# Recognition of ClpS by a designed minibinder

ClpS is an adaptor that delivers substrates to the ATP-dependent Clp protease. The target here came from the Bacteroidota/Chlorobiota group, and its sequence may represent one domain of the protein.

Target sequence: MPYFPTEHTDTLLAEDTVTGLQSHVILYNDDEHTIEEVVVQIVLATGYSFPYAMKLTMAVHTSGKETVFTGTISDCLRVASVLQEIQLQTEIVF

The site comprised an exposed strand edge at the target's C-terminus, a neighboring helix and part of the N-terminal segment. The binder was an 81-residue miniprotein.

Starting binder: SLSEKLRKVFEEVIKESGLKPRLELRRPIKRGKRIIYPLPIFERGGEKSIWLFMVEVVPESEQDEPLEKYRKFLKKVVARQ

The binder's third strand paired with the target's edge through backbone hydrogen bonds, Lys48 to Phe94 and Ile50 to Ile92. Its Trp51 lay against target Tyr28, Thr90 and Glu91, and the following loop covered the helix around target Gln84.

All structures and binding effects described here were model predictions, which experiments might not bear out. Each mutant was made from the best design so far, called the template, and compared with it.

## Leu23→Asp/Arg34→Ile

The Leu23→Asp/Arg34→Ile mutant scored far below the starting template and was dropped. No reliable complex emerged. Binder Arg34 had formed a salt bridge with target Glu85, which isoleucine cannot make. Leu23, in the first strand, had no lasting target contact, but a charge there may have disturbed the fold. Either mutation could have been responsible.

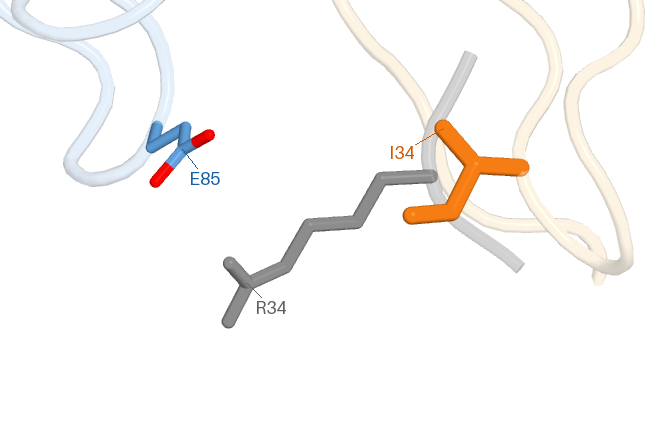
Arg34→Ile superimposed on the template's pose near target Glu85, with the old side chain gray, the new one orange and target residues blue. In every panel, a dashed line is a polar contact in that particular model; the discussion ignores those that don't recur across predictions.

## Glu47→Arg

Glu47→Arg was predicted to bind better and became the template. Both side chains rested against target Val93 from the binder's third strand, while binder Phe10 and Arg26 gained contacts with target Phe4 and Leu13. A positive charge may have suited this acidic target, although Arg47 formed no salt bridge.

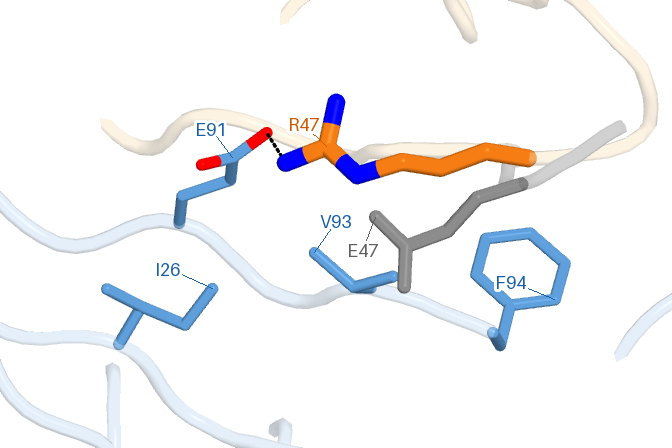
Glu47→Arg with target Ile26, Glu91, Val93 and Phe94.

## Leu6→Ala

Leu6→Ala scored below the template and was not kept. Neither residue at this position in the binder's first helix touched the target consistently, yet the pose shifted. The smaller side chain may have loosened the binder's own packing.

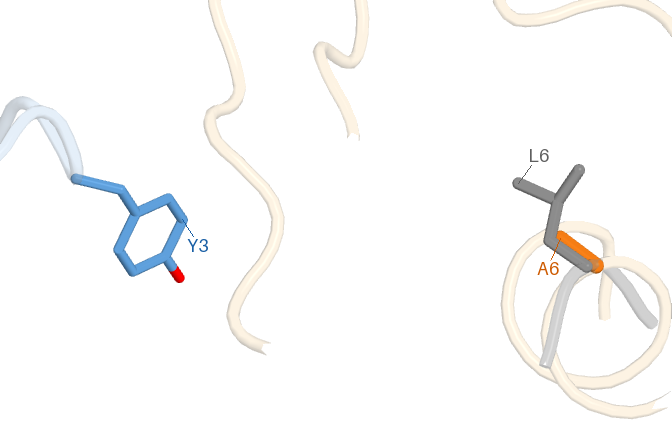
Leu6→Ala with target Tyr3.

## Ile50→Pro/Trp51→Phe/Met54→Arg

Predicted binding was far worse for Ile50→Pro/Trp51→Phe/Met54→Arg, so the template stood. The mutant had no well-defined pose. Proline lacks an amide hydrogen and probably disrupted the pairing with target Ile92. Phenylalanine offered less surface than tryptophan to target Tyr28, Thr90 and Glu91, and the loop lost the methionine that had met target Gln84 and Gln87. These effects could not be separated.

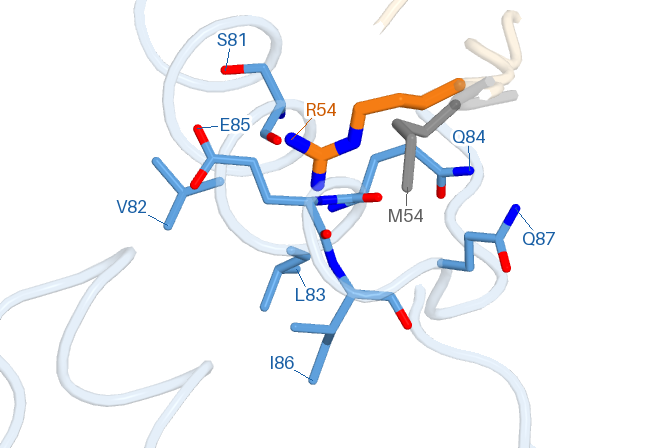
Met54→Arg overlaid on the template's pose beside target residues Ser81 through Gln87.

## Glu11→Asp/Ile50→Ala/Met54→Arg

Glu11→Asp/Ile50→Ala/Met54→Arg scored above the template, and all three mutations were carried forward. Binder Ala50 gave up the packing against target Phe94 but preserved the backbone bond to Ile92. Arg54 lay against target Gln84, with a backbone hydrogen bond there replacing the one to Gln87. Position 11, in the first helix, remained without a steady contact.

In the shifted pose, binder Leu52 added a backbone bond to target Thr90, Lys30 formed a salt bridge with target Glu85, and Tyr37 replaced Ile36 against target Ser81. The contacts with target Phe4 and Leu13 disappeared. A smaller residue at 50 may have let the strands pair further, though no mutation could be credited alone. Arg54 was evidently tolerable, which pointed to Pro50 or Phe51 in the preceding mutant.

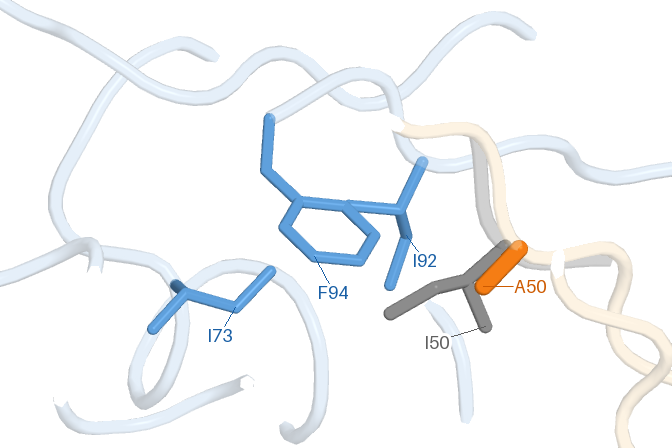
Ile50→Ala with target Ile73, Ile92 and Phe94.

## Glu24→Asp/Ala50→Gln/Leu52→Tyr

The Glu24→Asp/Ala50→Gln/Leu52→Tyr mutant was predicted to bind far worse and was discarded. Its placement was uncertain. Binder Leu52 had nestled against target Ala80, Gln84 and Ile92, where tyrosine may have been too bulky. The mutant also put a long polar side chain into the paired strand and shortened Glu24, which had touched target Leu12.

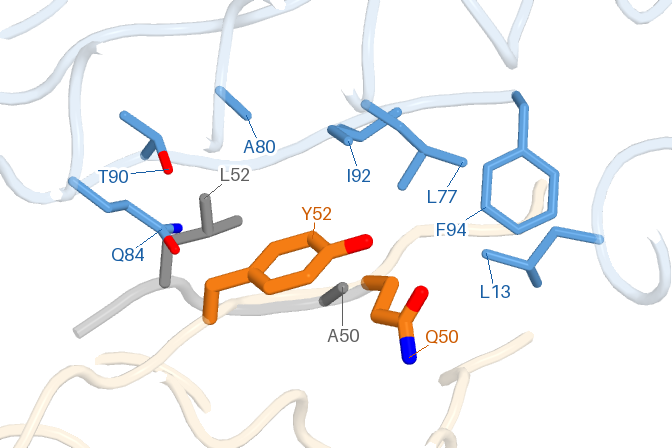
Leu52→Tyr and Ala50→Gln with target Leu77, Ala80, Gln84, Ile92 and Phe94.

## Arg47→Glu/Leu52→His/Arg54→Glu

Arg47→Glu/Leu52→His/Arg54→Glu scored far below the template, which was retained. Of leucine's target partners, His52 kept only Ala80. Binder Glu47 packed against target Val93 and Glu54 hydrogen-bonded to target Ser81 and Gln84, but the pose moved, and the Lys30 salt bridge and Tyr37 contact were lost. Poorer packing at 52 and two charge reversals facing an acidic target were both plausible causes.

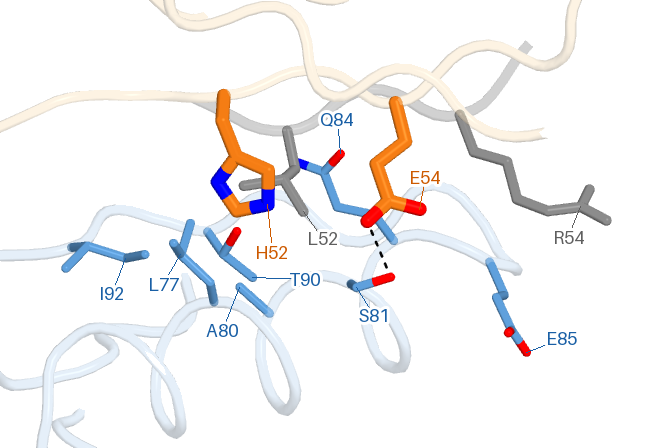
Leu52→His and Arg54→Glu with target Ala80, Ser81, Gln84 and Glu85.

## Phe53→Leu

Phe53→Leu was predicted to bind far worse and was set aside. No dependable pose was found, although this binder loop residue had only grazed target Gln84. So slight a contact did not explain the result.

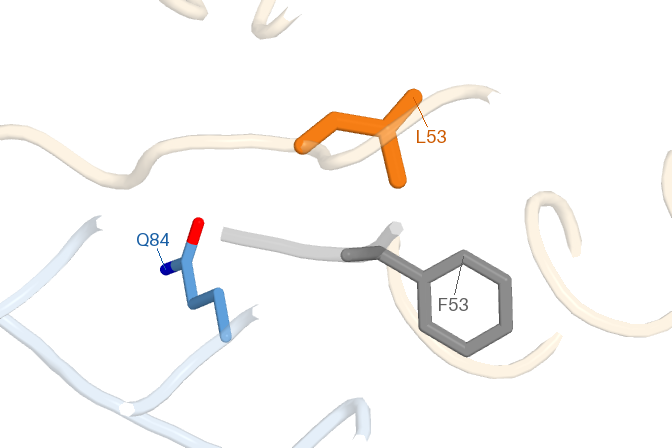
Phe53→Leu with target Gln84.

## Arg26→Ser/Leu52→Arg/Phe53→Asp

With Arg26→Ser/Leu52→Arg/Phe53→Asp, the binder scored far below the template, and nothing was carried forward. The complex was poorly defined. Serine was probably too short to reach target Leu77 as binder Arg26 had done. Arg52 brought a charge to a largely nonpolar contact, and Asp53 added another beside it.

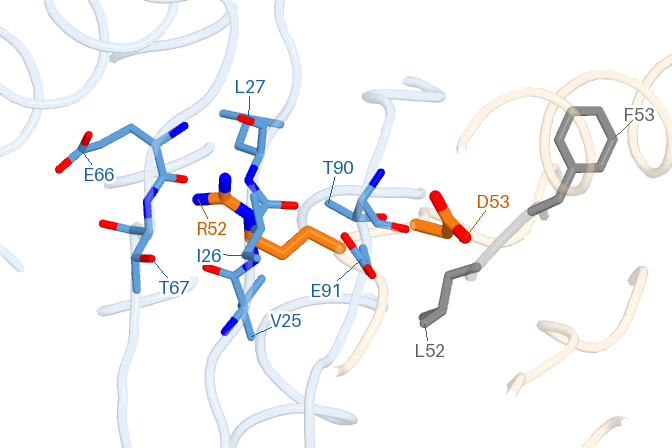
Leu52→Arg and Phe53→Asp laid onto the template's pose, with target Ile26, Thr67, Thr90 and Glu91.

## Phe53→Lys/Tyr70→Phe

The Phe53→Lys/Tyr70→Phe mutant was predicted to bind better and became the new template. Where phenylalanine had brushed target Gln84, binder Lys53 hydrogen-bonded to target Gln87, as suits a long, flexible donor beside an amide. Position 70, in the second helix, had no steady target contact before or after. The Lys30 salt bridge and the backbone bond from Leu52 to target Thr90 were lost. The new hydrogen bond may have helped, but an effect of Phe70 on the fold could not be excluded.

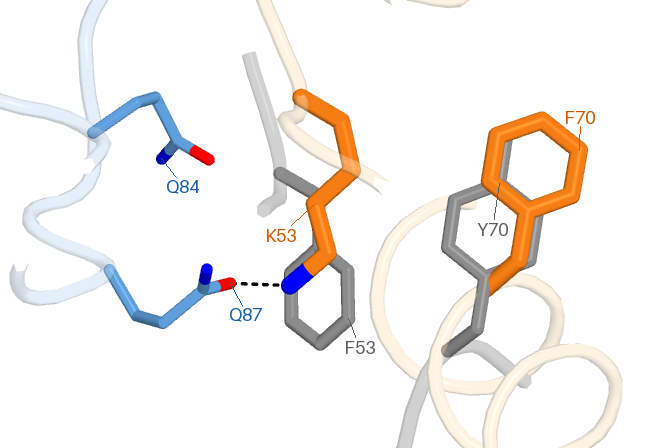
Phe53→Lys/Tyr70→Phe with target Gln84 and Gln87.

## Ala79→Glu

Ala79→Glu scored about level with the template and was not adopted. Neither side chain made a persistent target contact from the binder's second helix, which probably explained why the charge was tolerated.

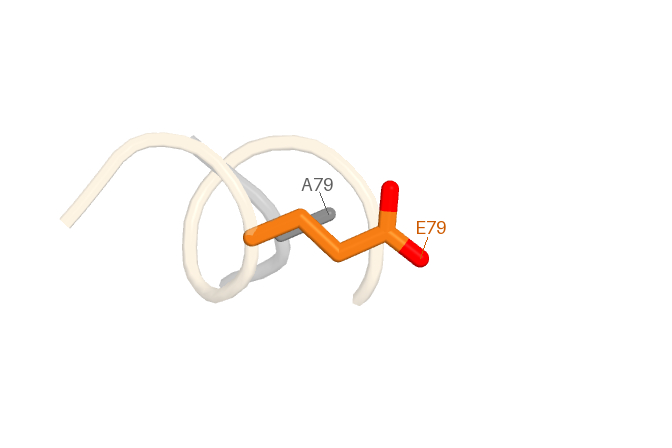
Ala79→Glu, with no target residue near enough to be drawn.

## Leu52→Asn/Arg54→Gln

Far worse binding was predicted for Leu52→Asn/Arg54→Gln, leaving the template in place. Binder Asn52 hydrogen-bonded to target Gln84 but no longer packed against Ala80. Gln54 still touched Gln84, without the backbone bond. As the pose shifted, binder Glu24 and Arg26 left target Thr11 and Leu77. The new polar contact apparently did not offset these losses.

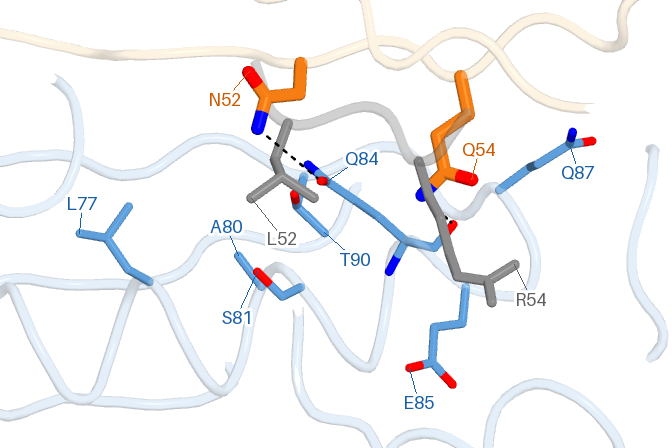
Leu52→Asn and Arg54→Gln with target Ala80, Ser81, Gln84 and Gln87.

## Tyr37→Phe/Arg80→Ala

Tyr37→Phe/Arg80→Ala scored far below the template and was dropped. It yielded no convincing pose. From the second helix, binder Arg80 had lain against target Tyr28 and hydrogen-bonded to Gln89, both beyond alanine's reach. This seemed the larger loss, but second-strand Tyr37, which touched target Ser81, also gave up its hydroxyl.

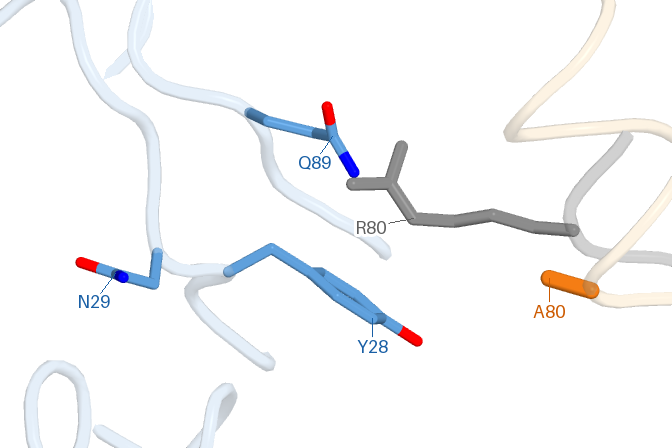
Arg80→Ala with target Tyr28, Asn29 and Gln89.

## Arg47→Pro

Arg47→Pro was predicted to bind far worse and was not retained. The binder could no longer be placed reliably. Arg47 had packed against target Val93, and proline probably also distorted the strand just before binder Lys48 paired with target Phe94.

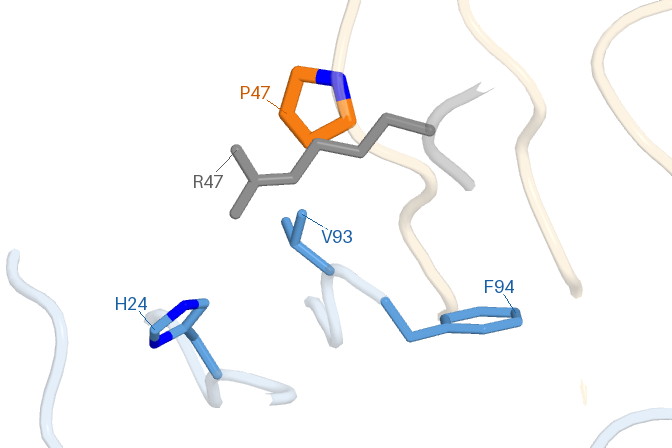
Arg47→Pro superimposed on the template's pose, with target His24, Val93 and Phe94.

## Arg22→Lys

Predicted binding was essentially unchanged by Arg22→Lys, and the template stayed. In the binder's first strand, a glancing contact with target Thr11 gave way to packing against Leu12. Either long, basic side chain seemed adequate.

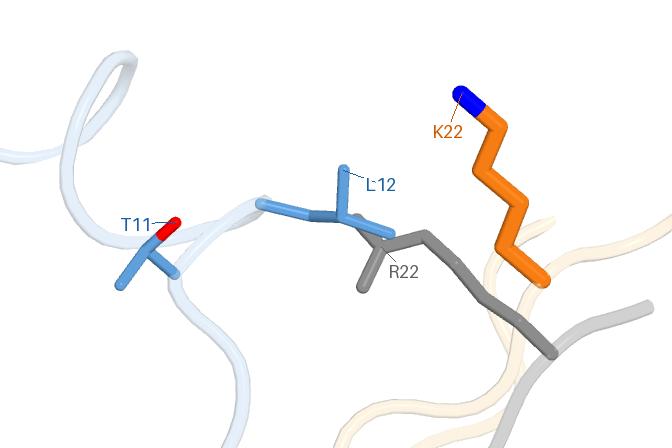
Arg22→Lys with target Thr11 and Leu12.

## Leu39→Ile/Leu52→Thr/Lys76→Asn

The Leu39→Ile/Leu52→Thr/Lys76→Asn mutant scored far below the template and was discarded. Its binding mode was unresolved. Threonine, shorter and more polar than leucine, may have covered target Ala80 and Gln84 poorly. However, the mutant also reshaped binder residue 39, which had packed against target Leu12, and replaced Lys76, which had skimmed target Gln89.

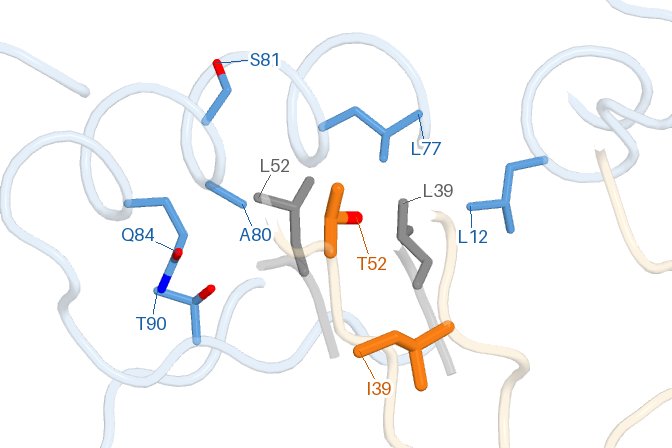
Leu52→Thr and Leu39→Ile overlaid on the template's pose, with target Leu12, Ala80 and Gln84.

## What the target favored

The best design carried Glu11→Asp/Glu47→Arg/Ile50→Ala/Phe53→Lys/Met54→Arg/Tyr70→Phe. It was predicted to bind far better than the starting binder, with a confidently modelled interface.

Final binder: SLSEKLRKVFDEVIKESGLKPRLELRRPIKRGKRIIYPLPIFERGGRKSAWLKRVEVVPESEQDEPLEKFRKFLKKVVARQ

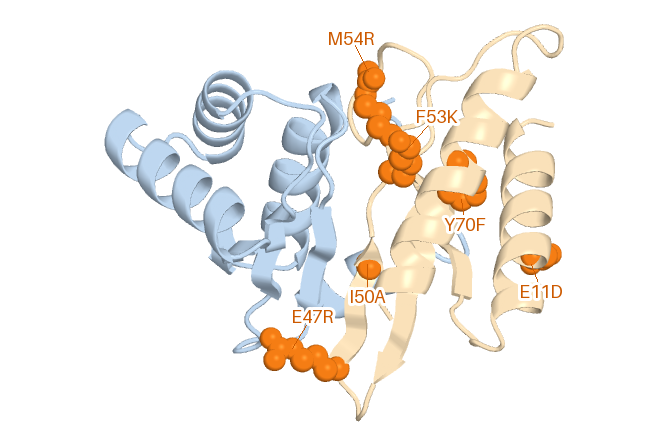
The final complex, with the target pale blue, the binder pale orange and side chains that differ from the start as orange spheres.

The predictions favored a regular strand along the target's edge, with binder Lys48 and Ala50 pairing with target Phe94 and Ile92. Alanine sufficed at 50, and arginine was preferred to glutamate at 47. Lys48 also formed a salt bridge with target Glu15, Ser49 hydrogen-bonded to target Glu91, and aromatic Trp51 covered target Tyr28 and Thr90.

In the loop, the favored arrangement was aliphatic Leu52 against target Ala80 and Gln84, followed by long, basic Lys53 and Arg54 at target Gln87 and Gln84. On the flanks, binder Arg80 reached target Tyr28 and Gln89, Arg26 met target Asp10 and Leu77, and nonpolar Leu39 and Ile41 packed against target Leu12.

The predictions argued against proline in the pairing strand, alanine at 6 and leucine at 53. They also disfavored polar or bulkier residues at 52 and truncation of Arg80, although those changes were only tested alongside other mutations.